The target is a YCII-related domain-containing protein from Bacillales.

Target sequence: MRSFLVLLGNKQTGSLREDLLEQHVQHLEAMSRLGCLRLCGPFTDGDGAVMVFSGRSAEEVEDWVMQDPFIKERYYASYDIKEFTEANESNRWLMGEPEA

Starting nanobody binder, numbered sequentially along the chain: DVQLVESGGGSVQAGGSLRLSCAASGKTRYLAVMGWFRQAPGKEREGVAAGNRYTGNTYYADSVKGRFTVSLDNAENTVYLQMNSLKPEDTALYYCAATLQEISSDIRADEFGYWGQGTQVTVSS

Here is the predicted structure of the unmutated complex.
């Protein structure tokens, strides 16, 4: 599985409708149950959000992003997707094997 | 639906203190930010203070920093405004407001979807 960062931007002016939020949360729950969504949340400056997906390709992740009610209804008018390699303790922060 | 009910307004002399309360009822599960606006006669409504119930972030208008403190009681779905060192220019109708989204730091009214009816604060010289 490959890791993808998604940056959502250009938030719609005005207040967020409750029904749109509920539809978005249902999308998030579905992605989480499938093991596709690792984390997400809005930026603290009030415009934009981050999502981190596990997927097989950028095209697959873009399909999931386009099905998000926040994207379909243009609550966020733009998104960027960038693949990354996760560094963590299990892969030794992307360090090679120690020399013998 | 969400309903907001303010209390705690009144009259006080300059230098005094008041504490406003606003209780939210109804479908409060998704409320992210609660806060306070005010409107003096002949002036535009302005943001005063707000807090995000999940992150703990707080926001203040420059004119009230150091004098007013916003706080939230998430168990009671209540936001408070402690107003100290009150000045005559703080006289206004104070509105409780809430929104389902994170807000910008300048506390814009168009980002809030739920509003109370207001409570009057009067500060005499």
């Amino acid at each position: 599985m490959r890791s993808f960062l998604v940056l959502l931007g250009n938030k719609q002016t005005g207040s967020l409708r409750e029904d749109l939020l509920e539809q978005h949360v249902q999308h998030l729950e579905a992605m989480s149950r499938l093991g596709c969504l690792r984390l997400c949340g809005p930026f603290t400056d009030g415009d934009g959000a981050v999502m981190v997906f596990s997927g097989r390709s950028a095209e697959e992740v873009e399909d999931w992003v386009m099905q998000d009610p926040f994207i379909k209804e243009r609550y966020y008018a733009s998104y960027d997707i960038k693949e990354f390699t996760e560094a963590n303790e299990s892969n030794r922060w992307l360090m090679g094997e120690p020399e013998a | 639906d969400v309903q907001l009910v303010e209390s705690g307004g009144g009259s006080v002399q300059a230098g005094g203190s008041l504490r406003l309360s606003c209780a939210a009822s109804g479908k409060t599960r998704y409320l992210a930010v609660m806060g306070w606006f005010r409107q003096a006669p002949g002036k535009e409504r302005e943001g005063v203070a707000a807090g995000n119930r999940y992150t703990g972030n707080t926001y203040y208008a420059d004119s009230v920093k150091g004098r007013f403190t916003v706080s939230l009681d998430n168990a009671e779905n209540t936001v408070y405004l402690q107003m100290n060192s009150l000045k005559p220019e703080d006289t206004a109708l104070y509105y409780c407001a809430a929104t389902l989204q994170e807000i910008s730091s300048d506390i814009r009214a168009d980002e809030f979807g739920y509003w109370g009816q207001g409570t009057q604060v009067t500060v005499s010289s």

All structures and binding outcomes here are computed predictions, and none has been measured.

We begin with Tyr30Trp+Ile103Gln. The binder's Tyr30, in the CDR1 loop, rests against target Glu18, Leu21 and Glu22, while its Ile103, in CDR3, grazes target Thr44, Asp45 and Gly46. If I had to sum up the prediction briefly, it'd be much worse. No reliable bound arrangement emerges, so the starting sequence remains the working design. Tryptophan may be too bulky beside the target helix, but either change could be responsible.

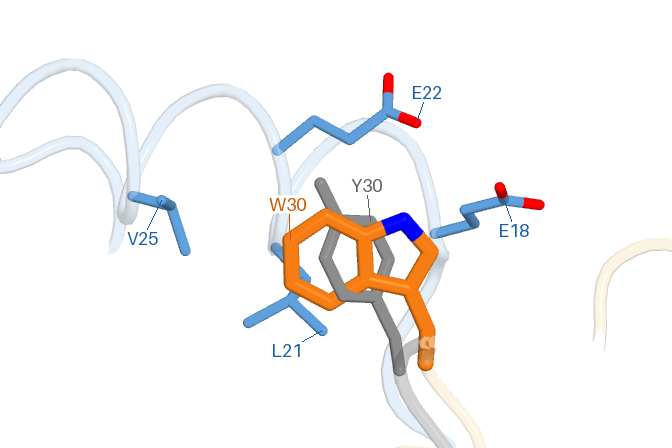
Tyr30Trp, with the old side chain in gray, the new one in orange, and target Glu18, Leu21, Glu22 and Val25 in blue. The close-ups each come from a single predicted structure, whose polar contacts are dashed; the discussion ignores those that don't recur across predictions.

Arg29Ser replaces a CDR1 arginine that has no lasting contact with the target. With this change, the binder is predicted to hold the target far less firmly, and Arg29 stays. The binder's placement becomes uncertain. Contacts don't explain this, though the arginine might support the loop's shape or attract nearby acidic target residues.

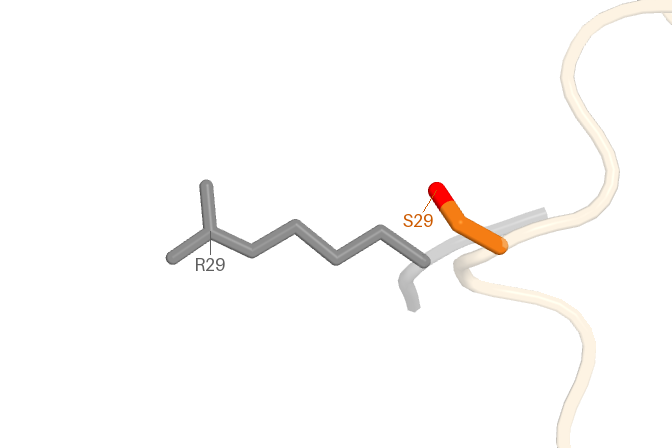
Arg29Ser, with no target residue near enough to be drawn.

Leu100Trp enlarges a CDR3 side chain that nestles against target Leu16, Glu18 and Leu21. Given this change, predicted binding drops sharply, and we set it aside. The complex no longer settles into a clear arrangement, perhaps because the double ring needs more room than this largely hydrophobic patch offers.

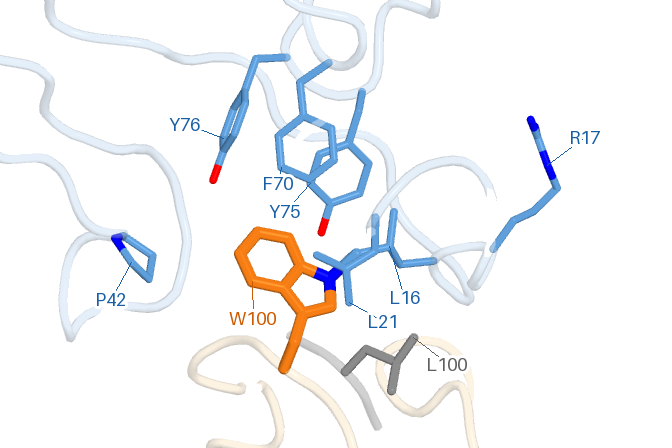
Leu100Trp among target residues including Leu16, Leu21, Phe70 and Tyr75.

Now take Lys27Arg+Gln101Glu. In CDR1, Lys27 leans on target Glu18 and forms salt bridges with it and Glu22. In CDR3, Gln101 lies along target Ser15 and Leu16 and hydrogen-bonds to the target's Tyr75 and Gly14 backbone. According to the prediction, the pair makes the binder much worse at holding the target, with no dependable docking, and neither change is kept. Arginine retains the positive charge, whereas glutamate cannot donate hydrogen bonds as glutamine does. That makes Gln101Glu a suspect, although it is not isolated here.

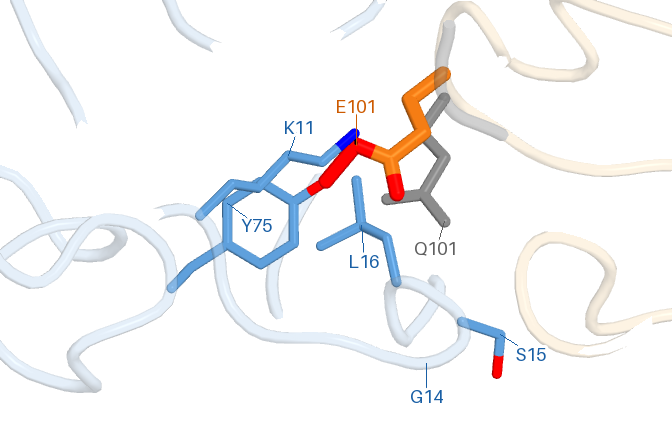
Gln101Glu beside target Lys11, Gly14, Ser15, Leu16 and Tyr75.

Glu111Leu+Tyr114Lys alters two CDR3 residues: Glu111 forms a salt bridge with target Lys11, and Tyr114 just brushes target Glu18. The binder bearing both underperforms the working design in the prediction and is dropped. Its contacts cannot be read with confidence. Leucine cannot make a salt bridge, a plausible cost, but the new lysine may also contribute.

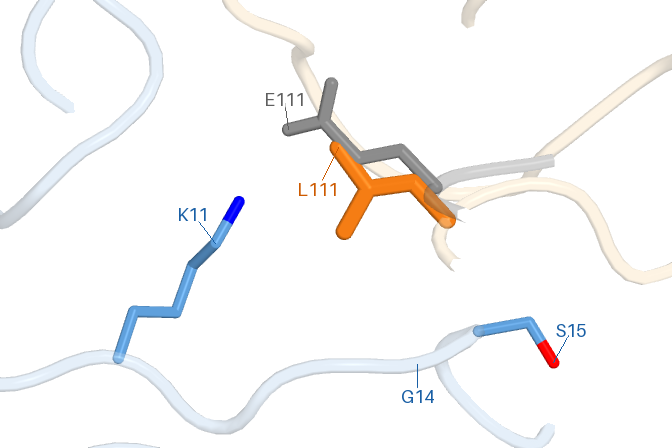
Glu111Leu near target Lys11, Gly14 and Ser15.

Leu100Asp puts a short acidic side chain where the binder's leucine meets target Leu16, Glu18 and Leu21. Where this change is made, predicted affinity falls steeply, so we discard it. No convincing complex forms. A negative charge probably sits poorly against the target's leucines and may repel its Glu18.

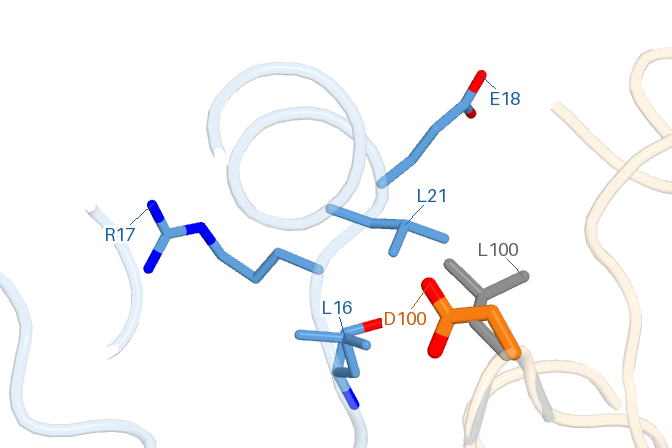
Leu100Asp laid onto the earlier design's pose, with target Leu16, Arg17, Glu18 and Leu21.

Gly113Thr adds a branched side chain at a CDR3 position that only skims target Ser15. In a word, the predicted result is worse, and by a wide margin, so glycine stays. The binding geometry is unresolved. Threonine may crowd the target loop or disfavor a backbone shape that glycine allows.

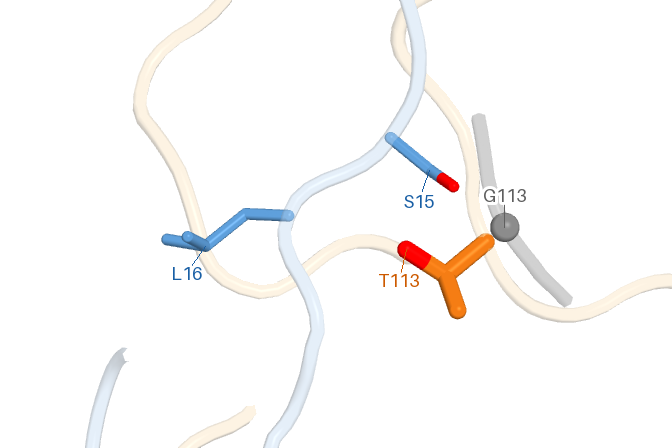
Gly113Thr next to target Ser15 and Leu16.

Gln101Leu exchanges the binder's amide, hydrogen-bonded to target Tyr75 and the Gly14 backbone, for a hydrocarbon of similar size. With it, the binder is expected to hold the target much less firmly, and we retain glutamine. The variant finds no well-defined position, suggesting that filling this space is not enough without the hydrogen bonds.

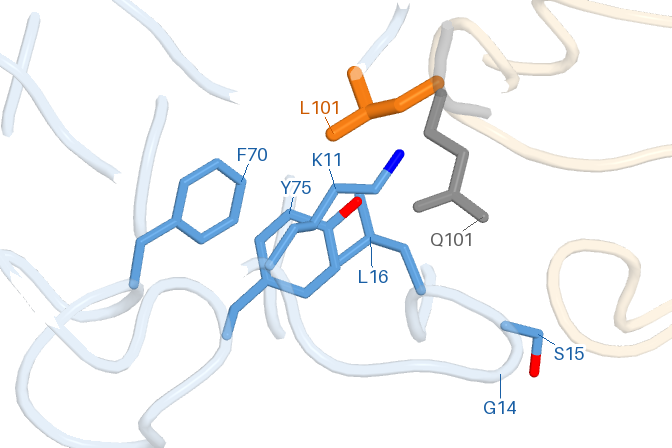
Gln101Leu with target Lys11, Gly14, Ser15, Leu16, Phe70 and Tyr75.

Tyr59Leu trims a CDR2 residue in glancing contact with target Thr44. Given this change, predicted binding rises greatly, and the variant becomes the working design. Leu59 has no persistent target contact, but the binder's Glu102 now rests on target Pro42 and leaves Gly46. The benefit may therefore be indirect, with the smaller side chain letting CDR3 settle differently.

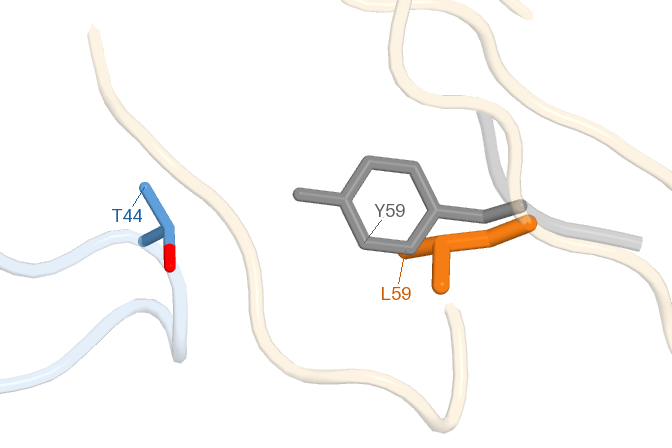
Tyr59Leu near target Thr44.

On this background, Leu100Phe offers an aromatic ring to the old leucine's partners, target Leu16, Glu18 and Leu21. According to the prediction, it makes the binder worse at holding the target, and the working design is unchanged. Phe100 touches the same residues, so the contacts don't explain the loss. A flat ring may simply fit less snugly.

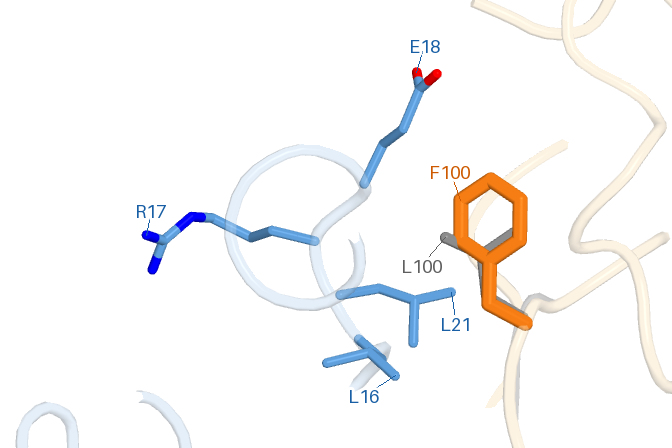
Leu100Phe against target Leu16, Arg17, Glu18 and Leu21.

Leu100Phe+Glu102Phe repeats that change and also replaces CDR3's Glu102, which lies on target Pro42 and Thr44 and hydrogen-bonds through its backbone to target Lys11. The binder bearing both is predicted to outperform the working design, and both are carried forward. Each phenylalanine keeps its predecessor's contacts, and the binder's framework Asp1 gains a backbone hydrogen bond to target Glu18. Since Leu100Phe alone loses ground, the gain points to Glu102Phe, at least in this pairing. An aromatic face probably suits the nonpolar proline ring better than a carboxylate does.

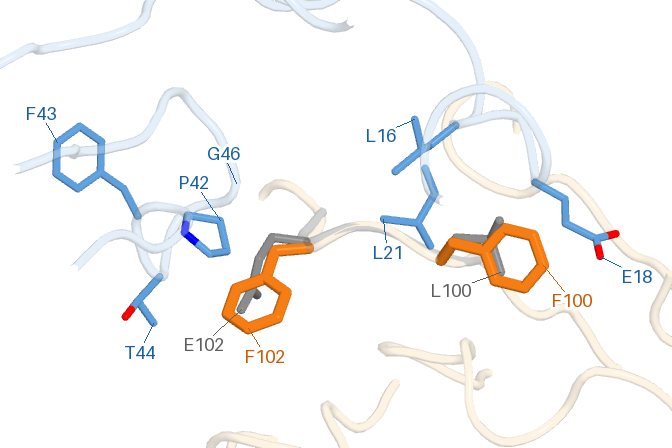
Leu100Phe+Glu102Phe with target Leu16, Glu18, Leu21, Pro42, Phe43, Thr44 and Gly46.

Phe100Lys places a flexible, positive side chain where the binder's ring contacts target Leu16, Glu18 and Leu21. If I had to sum up this prediction, it'd be far worse, and Phe100 stays. No trustworthy bound structure appears. Lysine could in principle pair with target Glu18, but as with aspartate, the leucine patch seems to disfavor a charge.

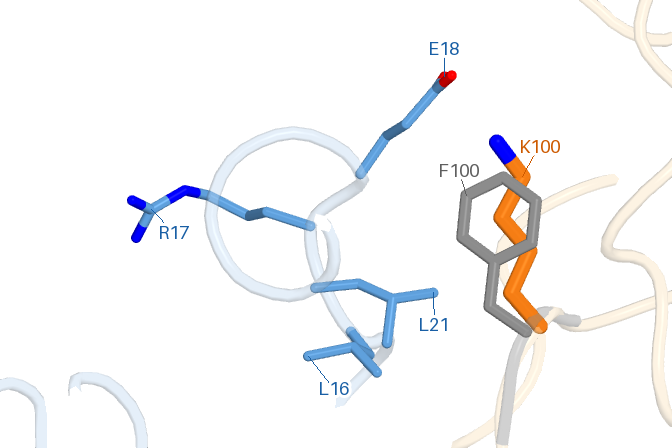
Phe100Lys beside target Leu16, Arg17, Glu18 and Leu21.

Tyr30Arg+Phe102Val replaces two of the binder's aromatic residues. Tyr30 lies against target Glu18, Leu21 and Glu22, by now also hydrogen-bonding to Glu22. Phe102 covers target Pro42 and Thr44, its backbone bonded to target Lys11. With these changes, the modelled binder holds the target far less firmly, and neither is adopted. Its placement is indefinite. Both give up a broad packing surface, which may explain the loss, but we cannot divide the blame.

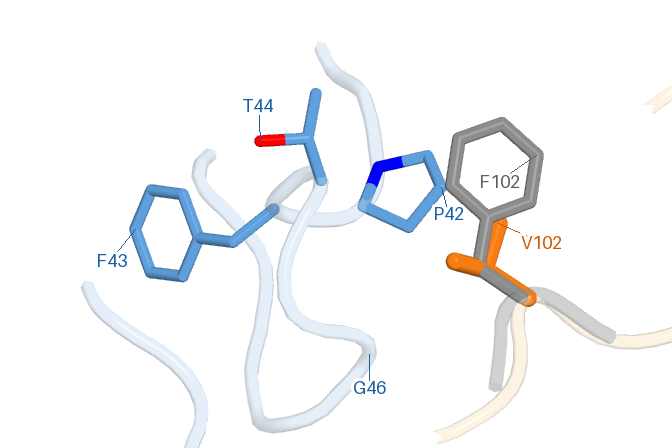
Phe102Val near target Pro42, Phe43, Thr44 and Gly46.

Asp110His changes a CDR3 residue whose backbone hydrogen-bonds to the backbone of target Ser15. Where this change is made, predicted affinity is roughly preserved, and the working design keeps Asp110. Histidine retains that bond, touches target Thr13 and adds a hydrogen bond to the target's Gly14 backbone. The main chain probably does the important work here, and extra contacts need not bring a gain.

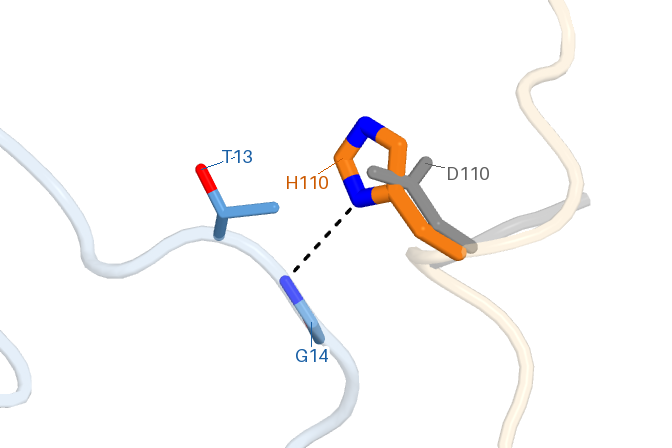
Asp110His alongside target Thr13 and Gly14.

Ser104Tyr puts a large ring in place of a CDR3 serine that scarcely reaches target Asp45. In the prediction, the binder bearing it falls far short of the working design, so serine remains. The complex is poorly defined, possibly because tyrosine crowds the target loop or distorts CDR3.

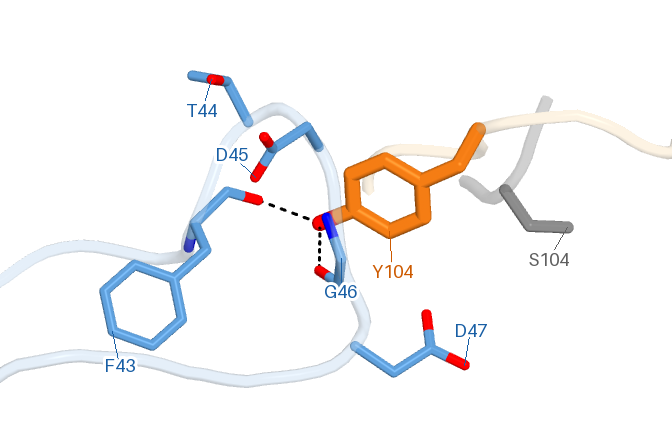
Ser104Tyr by target Phe43, Thr44, Asp45, Gly46 and Asp47.

Leu31Ile moves the branch point of a CDR1 side chain that makes no consistent target contact. Given this change, predicted binding rises, and Ile31 joins the working design. It too stays off the target, so contacts offer no explanation. It might help position neighboring Tyr30 within the binder's loop.

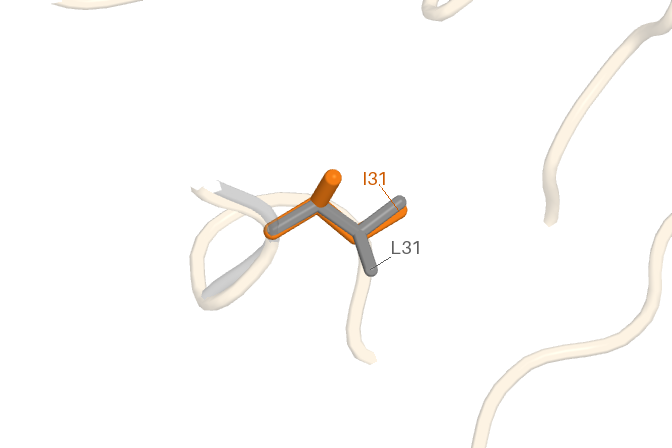
Leu31Ile, with no target residue close enough to appear.

Gln101Ile+Tyr114Lys replaces the binder's glutamine, which engages target Gly14, Ser15, Leu16 and Tyr75, and its tyrosine, which lightly meets target Glu18. According to the prediction, the pair makes the binder much worse at holding the target, and we leave it out. Ile101 touches only target Leu16, and Lys114 has no stable partner. Target Lys11 also loses its hydrogen bond to the binder's Phe102 backbone and its salt bridge to the binder's Glu111. The changes are not separated here, but the Gln101Leu result suggests that losing the amide matters.

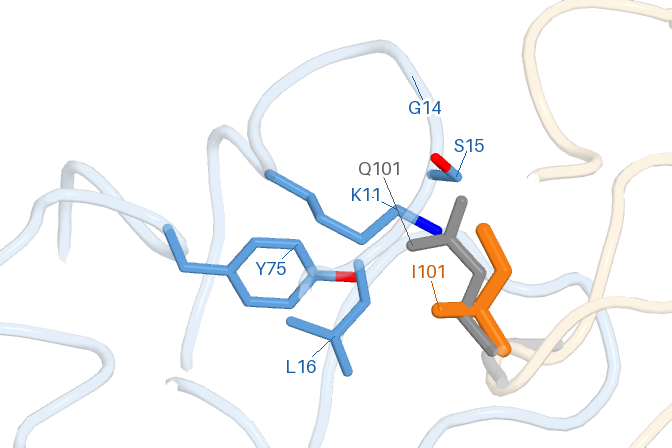
Gln101Ile with target Lys11, Gly14, Ser15, Leu16 and Tyr75.

The best design overall carries Leu31Ile+Tyr59Leu+Leu100Phe+Glu102Phe. It is predicted to bind far better than the start, with a confidently modelled interface.

Final sequence: DVQLVESGGGSVQAGGSLRLSCAASGKTRYIAVMGWFRQAPGKEREGVAAGNRYTGNTLYADSVKGRFTVSLDNAENTVYLQMNSLKPEDTALYYCAATFQFISSDIRADEFGYWGQGTQVTVSS

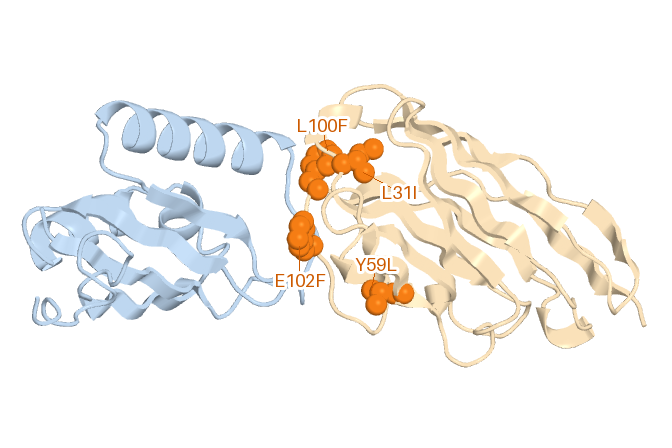
The whole final complex, with the target in pale blue, the binder in pale orange and the side chains that differ from the start as orange spheres.

What does this target want from a binder? Along its helix bearing Glu18, Leu21 and Glu22, the predictions favor designs with a positive lysine at binder position 27 and a tyrosine at 30, although neither is varied alone. Binder position 100 calls for a moderately sized hydrophobic side chain against target Leu16 and Leu21. Leucine wins the direct comparison, though phenylalanine serves in the best design.

At binder position 101, the predictions favor glutamine, whose amide reaches target Gly14 and Tyr75, and at 102 they favor phenylalanine over target Pro42 and Thr44. The favored designs also hold target Lys11 through the binder's acidic Glu111 and the backbone at 102. Binder position 110 bonds through its backbone and accepts either aspartate or histidine.

The predictions disfavor a charge or tryptophan at binder position 100, losing the amide at 101, and added bulk at Ser104 or Gly113. Away from the main contacts, they favor the binder's Arg29, Ile31 and Leu59, so even a residue with little or no contact with the target cannot be assumed free to change.